User: The target is a DUF3010 family protein from the Rhizobium/Agrobacterium group.

Target sequence: MRVCGVDIKSKEAIVVICEPSSGAANVVEASTKRIKLDDGADGPALKSMKMAIDSYLHEQNIDVVVIKERATGAMGASGVTFKIEALFQMSHNDVVLVHGNTLRKFTKKNVAGAPAGLNAYQKDAFTSAAWLLNEKGLL

Starting minibinder: NDAALEWAFQAKEFLRKNKNKSNTFKIVLRSVRYRIRELERAEKNGEATRSDKKALRYLKKIYREAEQ

A model of the two together, with the target as the first chain:
Amino acid sequence: MRVCGVDIKSKEAIVVICEPSSGAANVVEASTKRIKLDDGADGPALKSMKMAIDSYLHEQNIDVVVIKERATGAMGASGVTFKIEALFQMSHNDVVLVHGNTLRKFTKKNVAGAPAGLNAYQKDAFTSAAWLLNEKGLL
Amino acid sequence: NDAALEWAFQAKEFLRKNKNKSNTFKIVLRSVRYRIRELERAEKNGEATRSDKKALRYLKKIYREAEQ
Repeated sequence: MRVCGVDIKSKEAIVVICEPSSGAANVVEASTKRIKLDDGADGPALKSMKMAIDSYLHEQNIDVVVIKERATGAMGASGVTFKIEALFQMSHNDVVLVHGNTLRKFTKKNVAGAPAGLNAYQKDAFTSAAWLLNEKGLL
Repeated sequence: NDAALEWAFQAKEFLRKNKNKSNTFKIVLRSVRYRIRELERAEKNGEATRSDKKALRYLKKIYREAEQ
């Protein structure tokens, strides 16, 4: 089972691919770490990003996408981030949303941090993917 | 199979219209290269359909033109 964890910030989706190996969530090495929305955030930019997302998820043989839920309200995420979320949801993949509180509880119970060599900005995307693998009993 | 040709057509139009080397352009172009490798393997193994062979020729042309 190959899971793509997604953390959407500003105008980009940070992506980390995980699969279970030896009781741990192993990061699958990929050349793409970020999928970025083109300038303008207009219809053409969304179509371009959709094409890139669909191509990437297919190329990488992703079974499930896990997206960290973003806050709404005065201190919440911009409307653009929800448009990006929708692009993943419109793909052929099953998409699971995970609340930040759930990830925080998961991290506390599973003291093991991100694998060596993972960039700090990838942490939440990794944790989202690892959480789903754990929920399915694969870790 | 019409899905392979349809994707190849969409990739051609996207790469033709997006001459800037944006992040999305690079992702799609890499996916074209990956697809070419998979189709070449299928053809070598005798597993390529007629649509796969058409898509392969089309994708090779697209990739060559996009690298210029």

Reply: Every structure and binding outcome here is a computational prediction, not a measurement.

User: The first variant is R35I, in the binder's second helix, where the arginine only grazes target H58. Does it undermine what the starting design already does well?

Reply: Yes, it is predicted to undermine it, so the starting design remains the incumbent. The isoleucine rests against H58, while binder W7 gains contact with target S55 and H58, and binder S31 with target E59. These gains don't explain the decline, though the site may prefer a long, flexible, polar side chain.

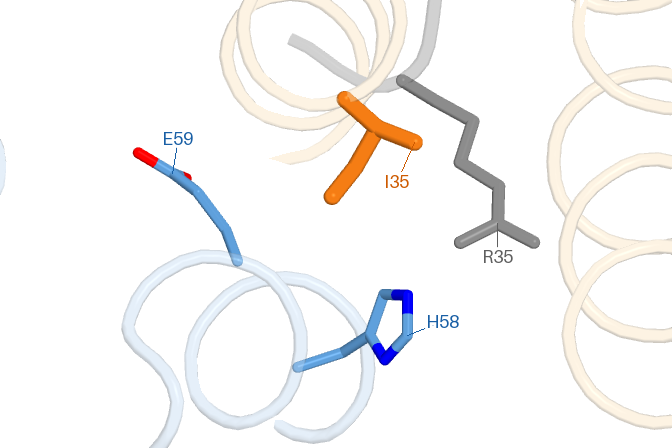
R35I is shown near target H58 and E59, with the old side chain gray, the new one orange and target residues blue. Each close-up shows one of several predicted models, with close polar atoms joined by dashes; the discussion ignores those that don't recur across predictions.

User: Binder S31, in the same helix, hydrogen-bonds to target E59. Does S31T strengthen binding?

Reply: No, predicted binding gets weaker, and serine stays. The threonine cannot be placed with any certainty, so its contacts are unknown. It keeps a hydroxyl, but its extra methyl may crowd the site, and branching next to the backbone is less favorable in a helix.

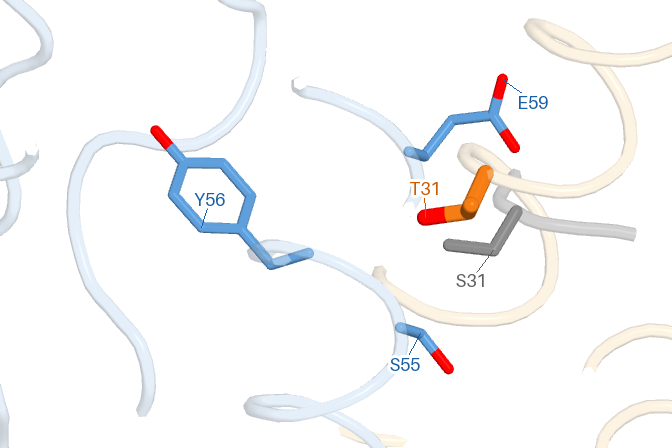
S31T is shown with target S55, Y56 and E59.

User: One turn along, binder Y34 lies against target E59. Would Y34T be expected to raise or lower binding relative to the incumbent?

Reply: Raise it, most likely, and this variant becomes the incumbent. Threonine keeps the contact with E59 and adds a hydrogen bond to it, although binder T24 loses its bond to target D38. A short side chain probably brings its hydroxyl to the carboxylate more easily than a long aromatic one.

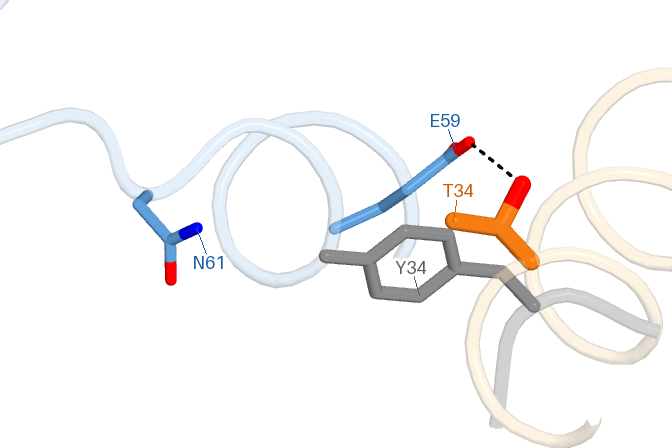
Y34T is shown with target E59 and N61.

User: Binder E38, farther along the second helix, just brushes target E59. Does E38Q improve binding?

Reply: No, it is predicted to make binding worse and is dropped. Glutamine makes only glancing contact with target E59 and N61. Removing a negative charge near E59 might seem helpful, and the contacts don't explain why it isn't.

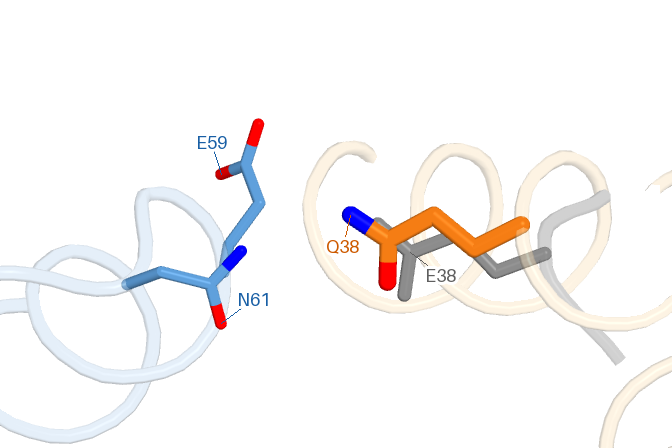
E38Q is shown with target E59 and N61.

User: In the binder's first helix, W7 lies against target M51 and S55 and hydrogen-bonds to S55. Does W7Y undermine what the incumbent does well?

Reply: No, it builds on it, with a large predicted gain, and becomes the incumbent. Tyrosine keeps both the M51 contact and the S55 hydrogen bond. Elsewhere, binder N18 bonds to target S48, binder T24 regains target D38, and binder R30 forms a salt bridge with target E59. The smaller ring may do the same job while letting the rest of the binder settle more closely.

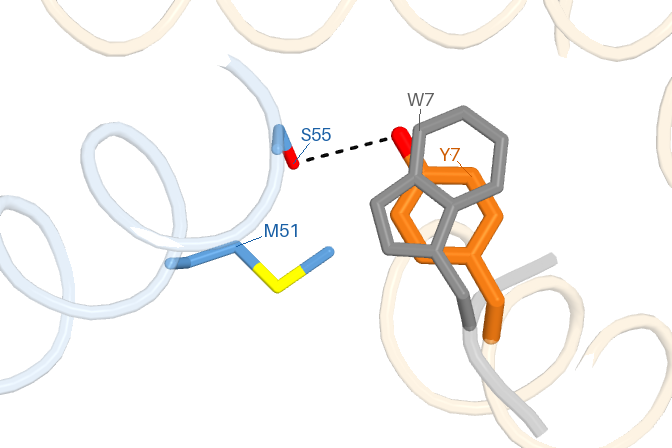
W7Y is shown with target M51 and S55.

User: In this incumbent, binder R35 lies along target H58 and hydrogen-bonds to it. Does R35Y strengthen binding?

Reply: No, binding is expected to weaken, so arginine stays. Tyrosine touches H58 without the hydrogen bond, and the bonds from binder N18 to target S48 and binder S31 to target E59 also go. Like isoleucine, it seems a poor substitute for a flexible chain with a polar tip.

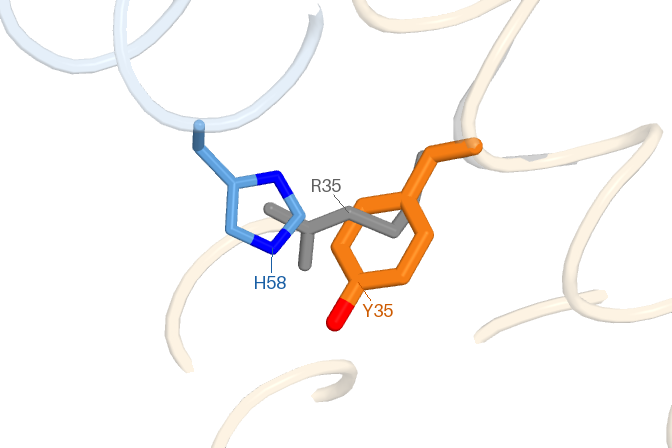
R35Y is shown with target H58.

User: Early in the second helix, binder T24 hydrogen-bonds to target D38 and sits against target S48 and A52. Would T24N be expected to raise or lower binding?

Reply: Lower it, most likely, and the incumbent stands. Asparagine touches A52 and bonds to S48 and the backbone of target K36. Binder I27 also reaches target Y56, and binder E38 bonds to target H58. However, binder N23 loses its K36 backbone bond and its contact with target I35, and binder N18 loses S48. The new amide appears to compete with its neighbors for the same partners.

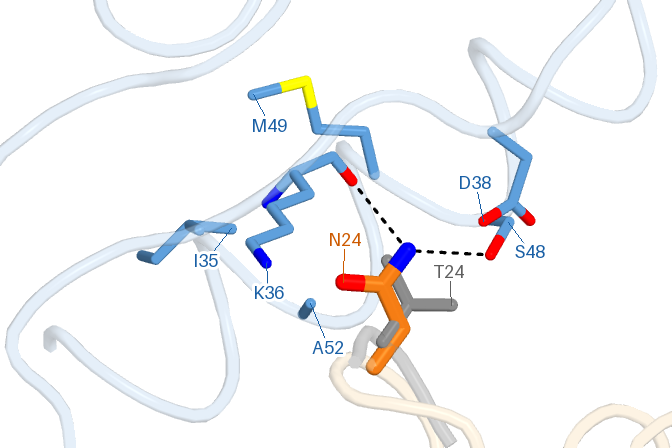
T24N is shown with target I35, K36, D38, S48, M49 and A52.

User: Next door, binder F25 has no consistent contact with the target. Does F25R improve binding?

Reply: Yes, according to the prediction, and it becomes the incumbent. Arginine makes no lasting target contact either, and target E59 loses its salt bridge with binder R30 and its hydrogen bond with binder S31. The contacts don't account for the gain. Replacing a hydrophobic ring with a charged, helix-friendly residue may benefit the binder's own fold or surface.

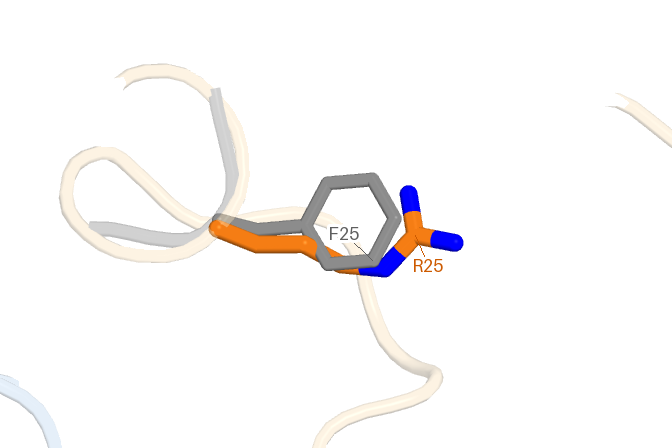
F25R is shown with no target residue close enough to draw.

User: Binder E38 now skims target H58. Does E38K undermine what the incumbent does well?

Reply: Yes, the prediction is that it does, and glutamate stays. Lysine forms a salt bridge with target E59 and bonds to its backbone, but binder R35 no longer lies along H58. Since glutamine also fares worse, the negative charge may be useful within the binder, perhaps by steadying R35.

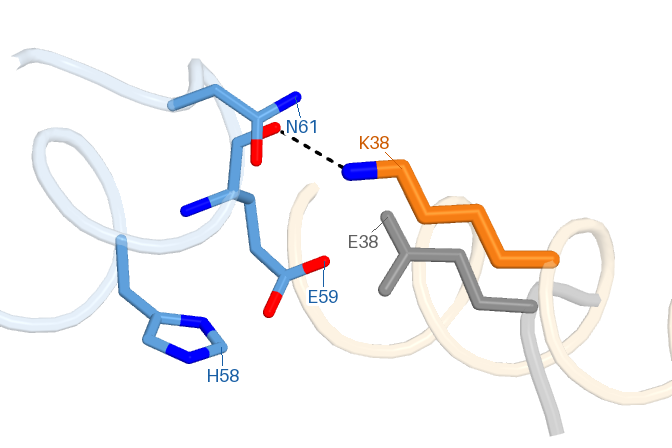
E38K is shown with target H58, E59 and N61.

User: With F25R in place, binder R35 still touches and hydrogen-bonds to target H58. Does R35Y strengthen binding in this setting?

Reply: No, modelled binding is again weaker, and the edit is dropped. Tyrosine keeps the H58 contact and loses the hydrogen bond. This time nothing else is lost, which points more directly to the value of arginine's polar tip.

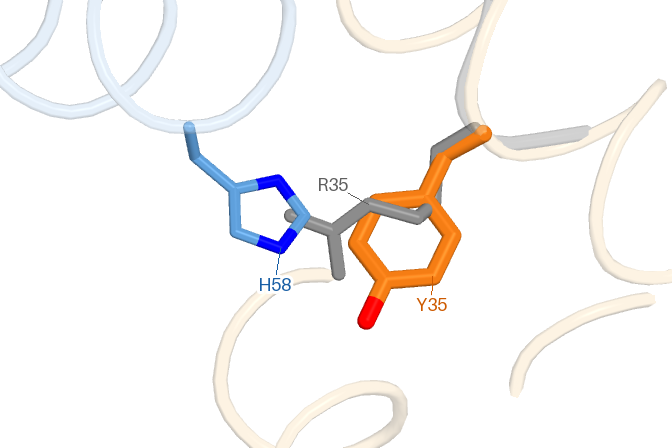
R35Y is shown with target H58 in the design carrying F25R.

User: Binder R41, late in the second helix, makes no regular contact with the target. Would R41Q be expected to raise or lower binding?

Reply: Neither; it would likely leave binding unchanged, so the incumbent keeps its place. Glutamine also stays clear of the target. Binder R30 regains contact and a salt bridge with target E59 without evident benefit, suggesting that this pairing is not decisive.

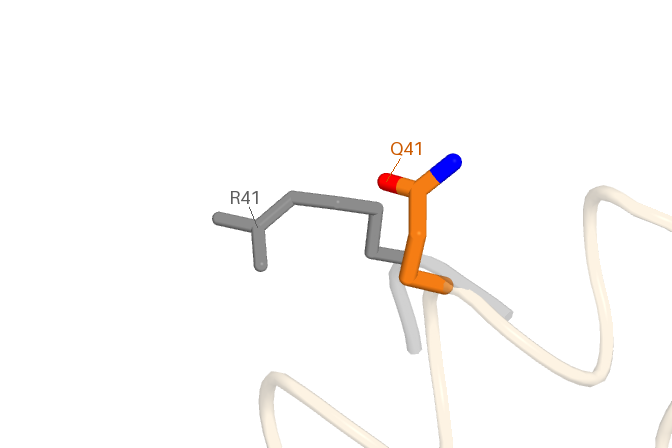
R41Q is shown with no target residue close enough to draw.

User: Binder I27, in the second helix, nestles among target T32, I35 and A52. Does I27L improve binding?

Reply: No, it makes predicted binding much worse and is discarded. Leucine keeps A52 but trades T32 and I35 for target S55 and Y56, and the binder shifts position. Binder A3 and E6 reach target H92, and binder Y7 meets target D54. Meanwhile, binder N23 loses target I35 and the backbone of target R34, and binder N18 loses target S48. The two side chains are the same size, so isoleucine's branching is probably what fits the space between the target's strand and helix.

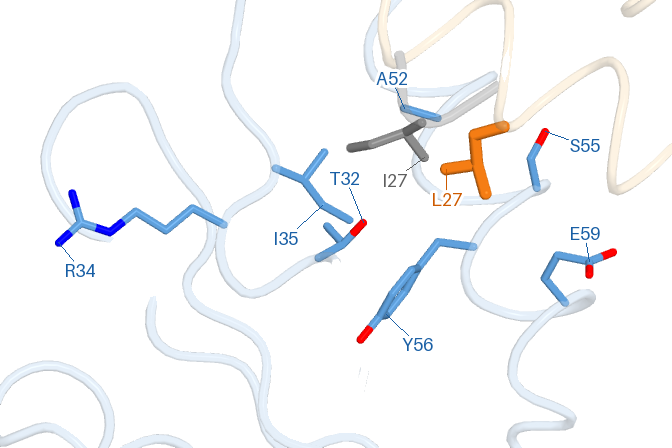
I27L is shown with target T32, R34, I35, A52, S55, Y56 and E59.

User: Beside it, binder V28 rests on target M51 and A52. Does V28L undermine what the incumbent does well?

Reply: Yes, it is predicted to undermine it badly, so valine stays. Leucine keeps M51 but loses A52, and binder Y7 loses its hydrogen bond to target S55. The longer side chain probably props the binder away from the target's helix.

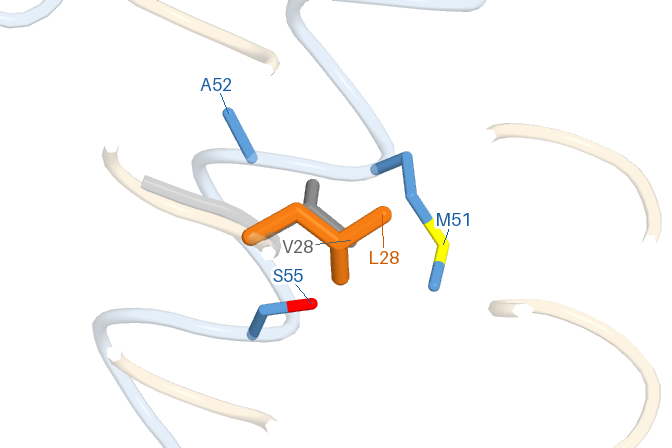
V28L is shown with target M51, A52 and S55.

User: Near the start of the second helix, binder N23 hydrogen-bonds to the backbone of target R34 and K36 and touches target I35 and K36. Does N23I strengthen binding?

Reply: No, computed binding gets far weaker, and asparagine stays. Isoleucine holds no stable contact with the target. Binder I27 moves from target I35 toward S55 and Y56, and binder R30 touches target E59, while binder N18 and T24 both lose target S48. An exposed strand edge offers backbone groups that an amide can pair with and a hydrocarbon cannot, so the edit likely removes an anchor.

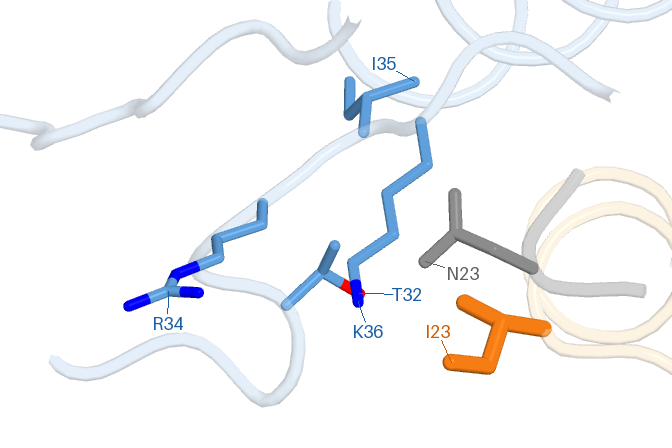
N23I is shown with target T32, R34, I35 and K36.

User: Back in the first helix, binder Y7 lies on target M51 and hydrogen-bonds to target S55. Would Y7R be expected to raise or lower binding?

Reply: Lower it, most likely by a wide margin, so the incumbent holds. Arginine leaves both partners to touch and bond with target H58. Binder R35 loses its own bond to H58, binder S31 its bond to the S55 backbone, and binder N18 its bond to target S48. Arginine probably cannot replace the ring on M51, and it may compete with R35.

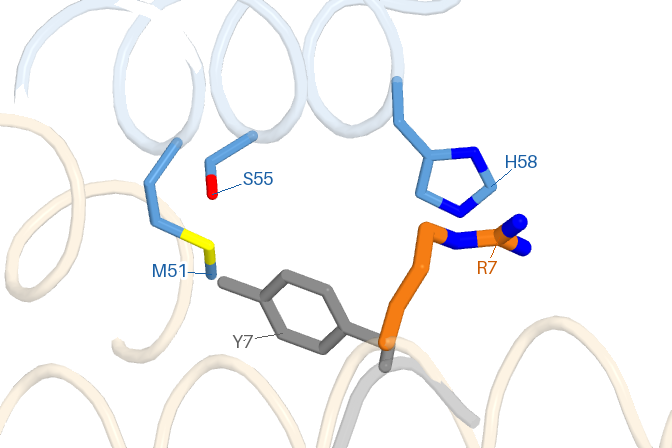
Y7R is shown with target M51, S55 and H58.

User: Y7E puts the opposite charge in place of that tyrosine, the partner of target M51 and S55. Does it improve binding?

Reply: No, it is predicted to make binding far worse, and tyrosine stays. Glutamate only grazes target H58, and binder Q10 loses M51 too. With both charges faring poorly, the site seems to need what tryptophan and tyrosine share: an aromatic ring carrying a hydrogen-bond donor.

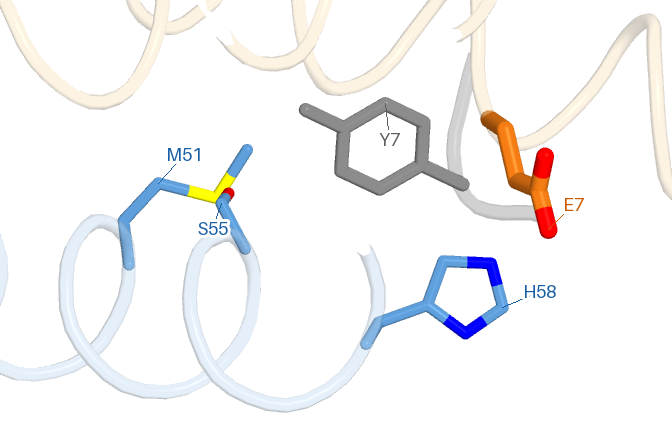
Y7E is shown with target M51, S55 and H58.

User: Which design is best overall?

Reply: The incumbent carrying W7Y, F25R and Y34T. It is predicted to bind far better than the start, and its interface is modelled with confidence.

Final sequence: NDAALEYAFQAKEFLRKNKNKSNTRKIVLRSVRTRIRELERAEKNGEATRSDKKALRYLKKIYREAEQ

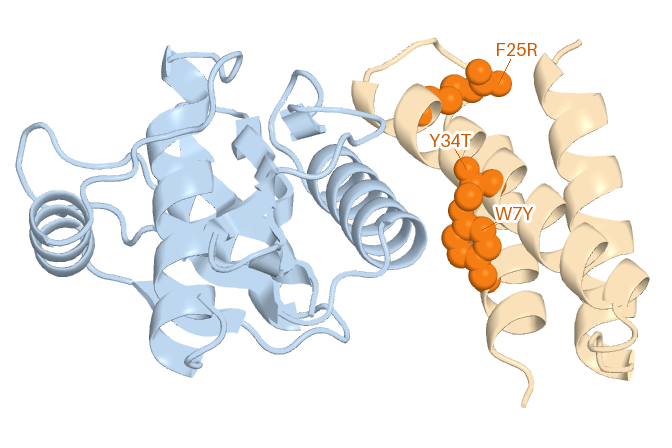
The whole final complex is shown with the target pale blue, the binder pale orange and the side chains that differ from the start as orange spheres.

User: What does this target want from a binder?

Reply: The predictions favor a close fit along the target's helix from S48 to E59, with an anchor on the neighboring strand. At binder position 7 they favor tyrosine, which covers target M51 and bonds to target S55, with binder Q10 and F14 also meeting M51. Binder T24, I27 and V28 supply compact, branched side chains around target A52, and binder N23 supplies an amide for the backbone of target R34 and K36.

Toward the end of the target's helix, the predictions favor polar residues: small ones at binder 31 and 34, serine and threonine respectively, beside target E59, and arginine at binder 35 for target H58. Glutamate is the preferred residue of those tried at binder 38. Away from the interface, arginine is favored over phenylalanine at binder 25.

The changes they disfavor most are a charge at binder 7, a hydrophobic replacement for the amide at 23, and leucine at 27 or 28. They also argue against adding a hydrogen bond or salt bridge at a neighboring residue's expense, as T24N and E38K appear to do.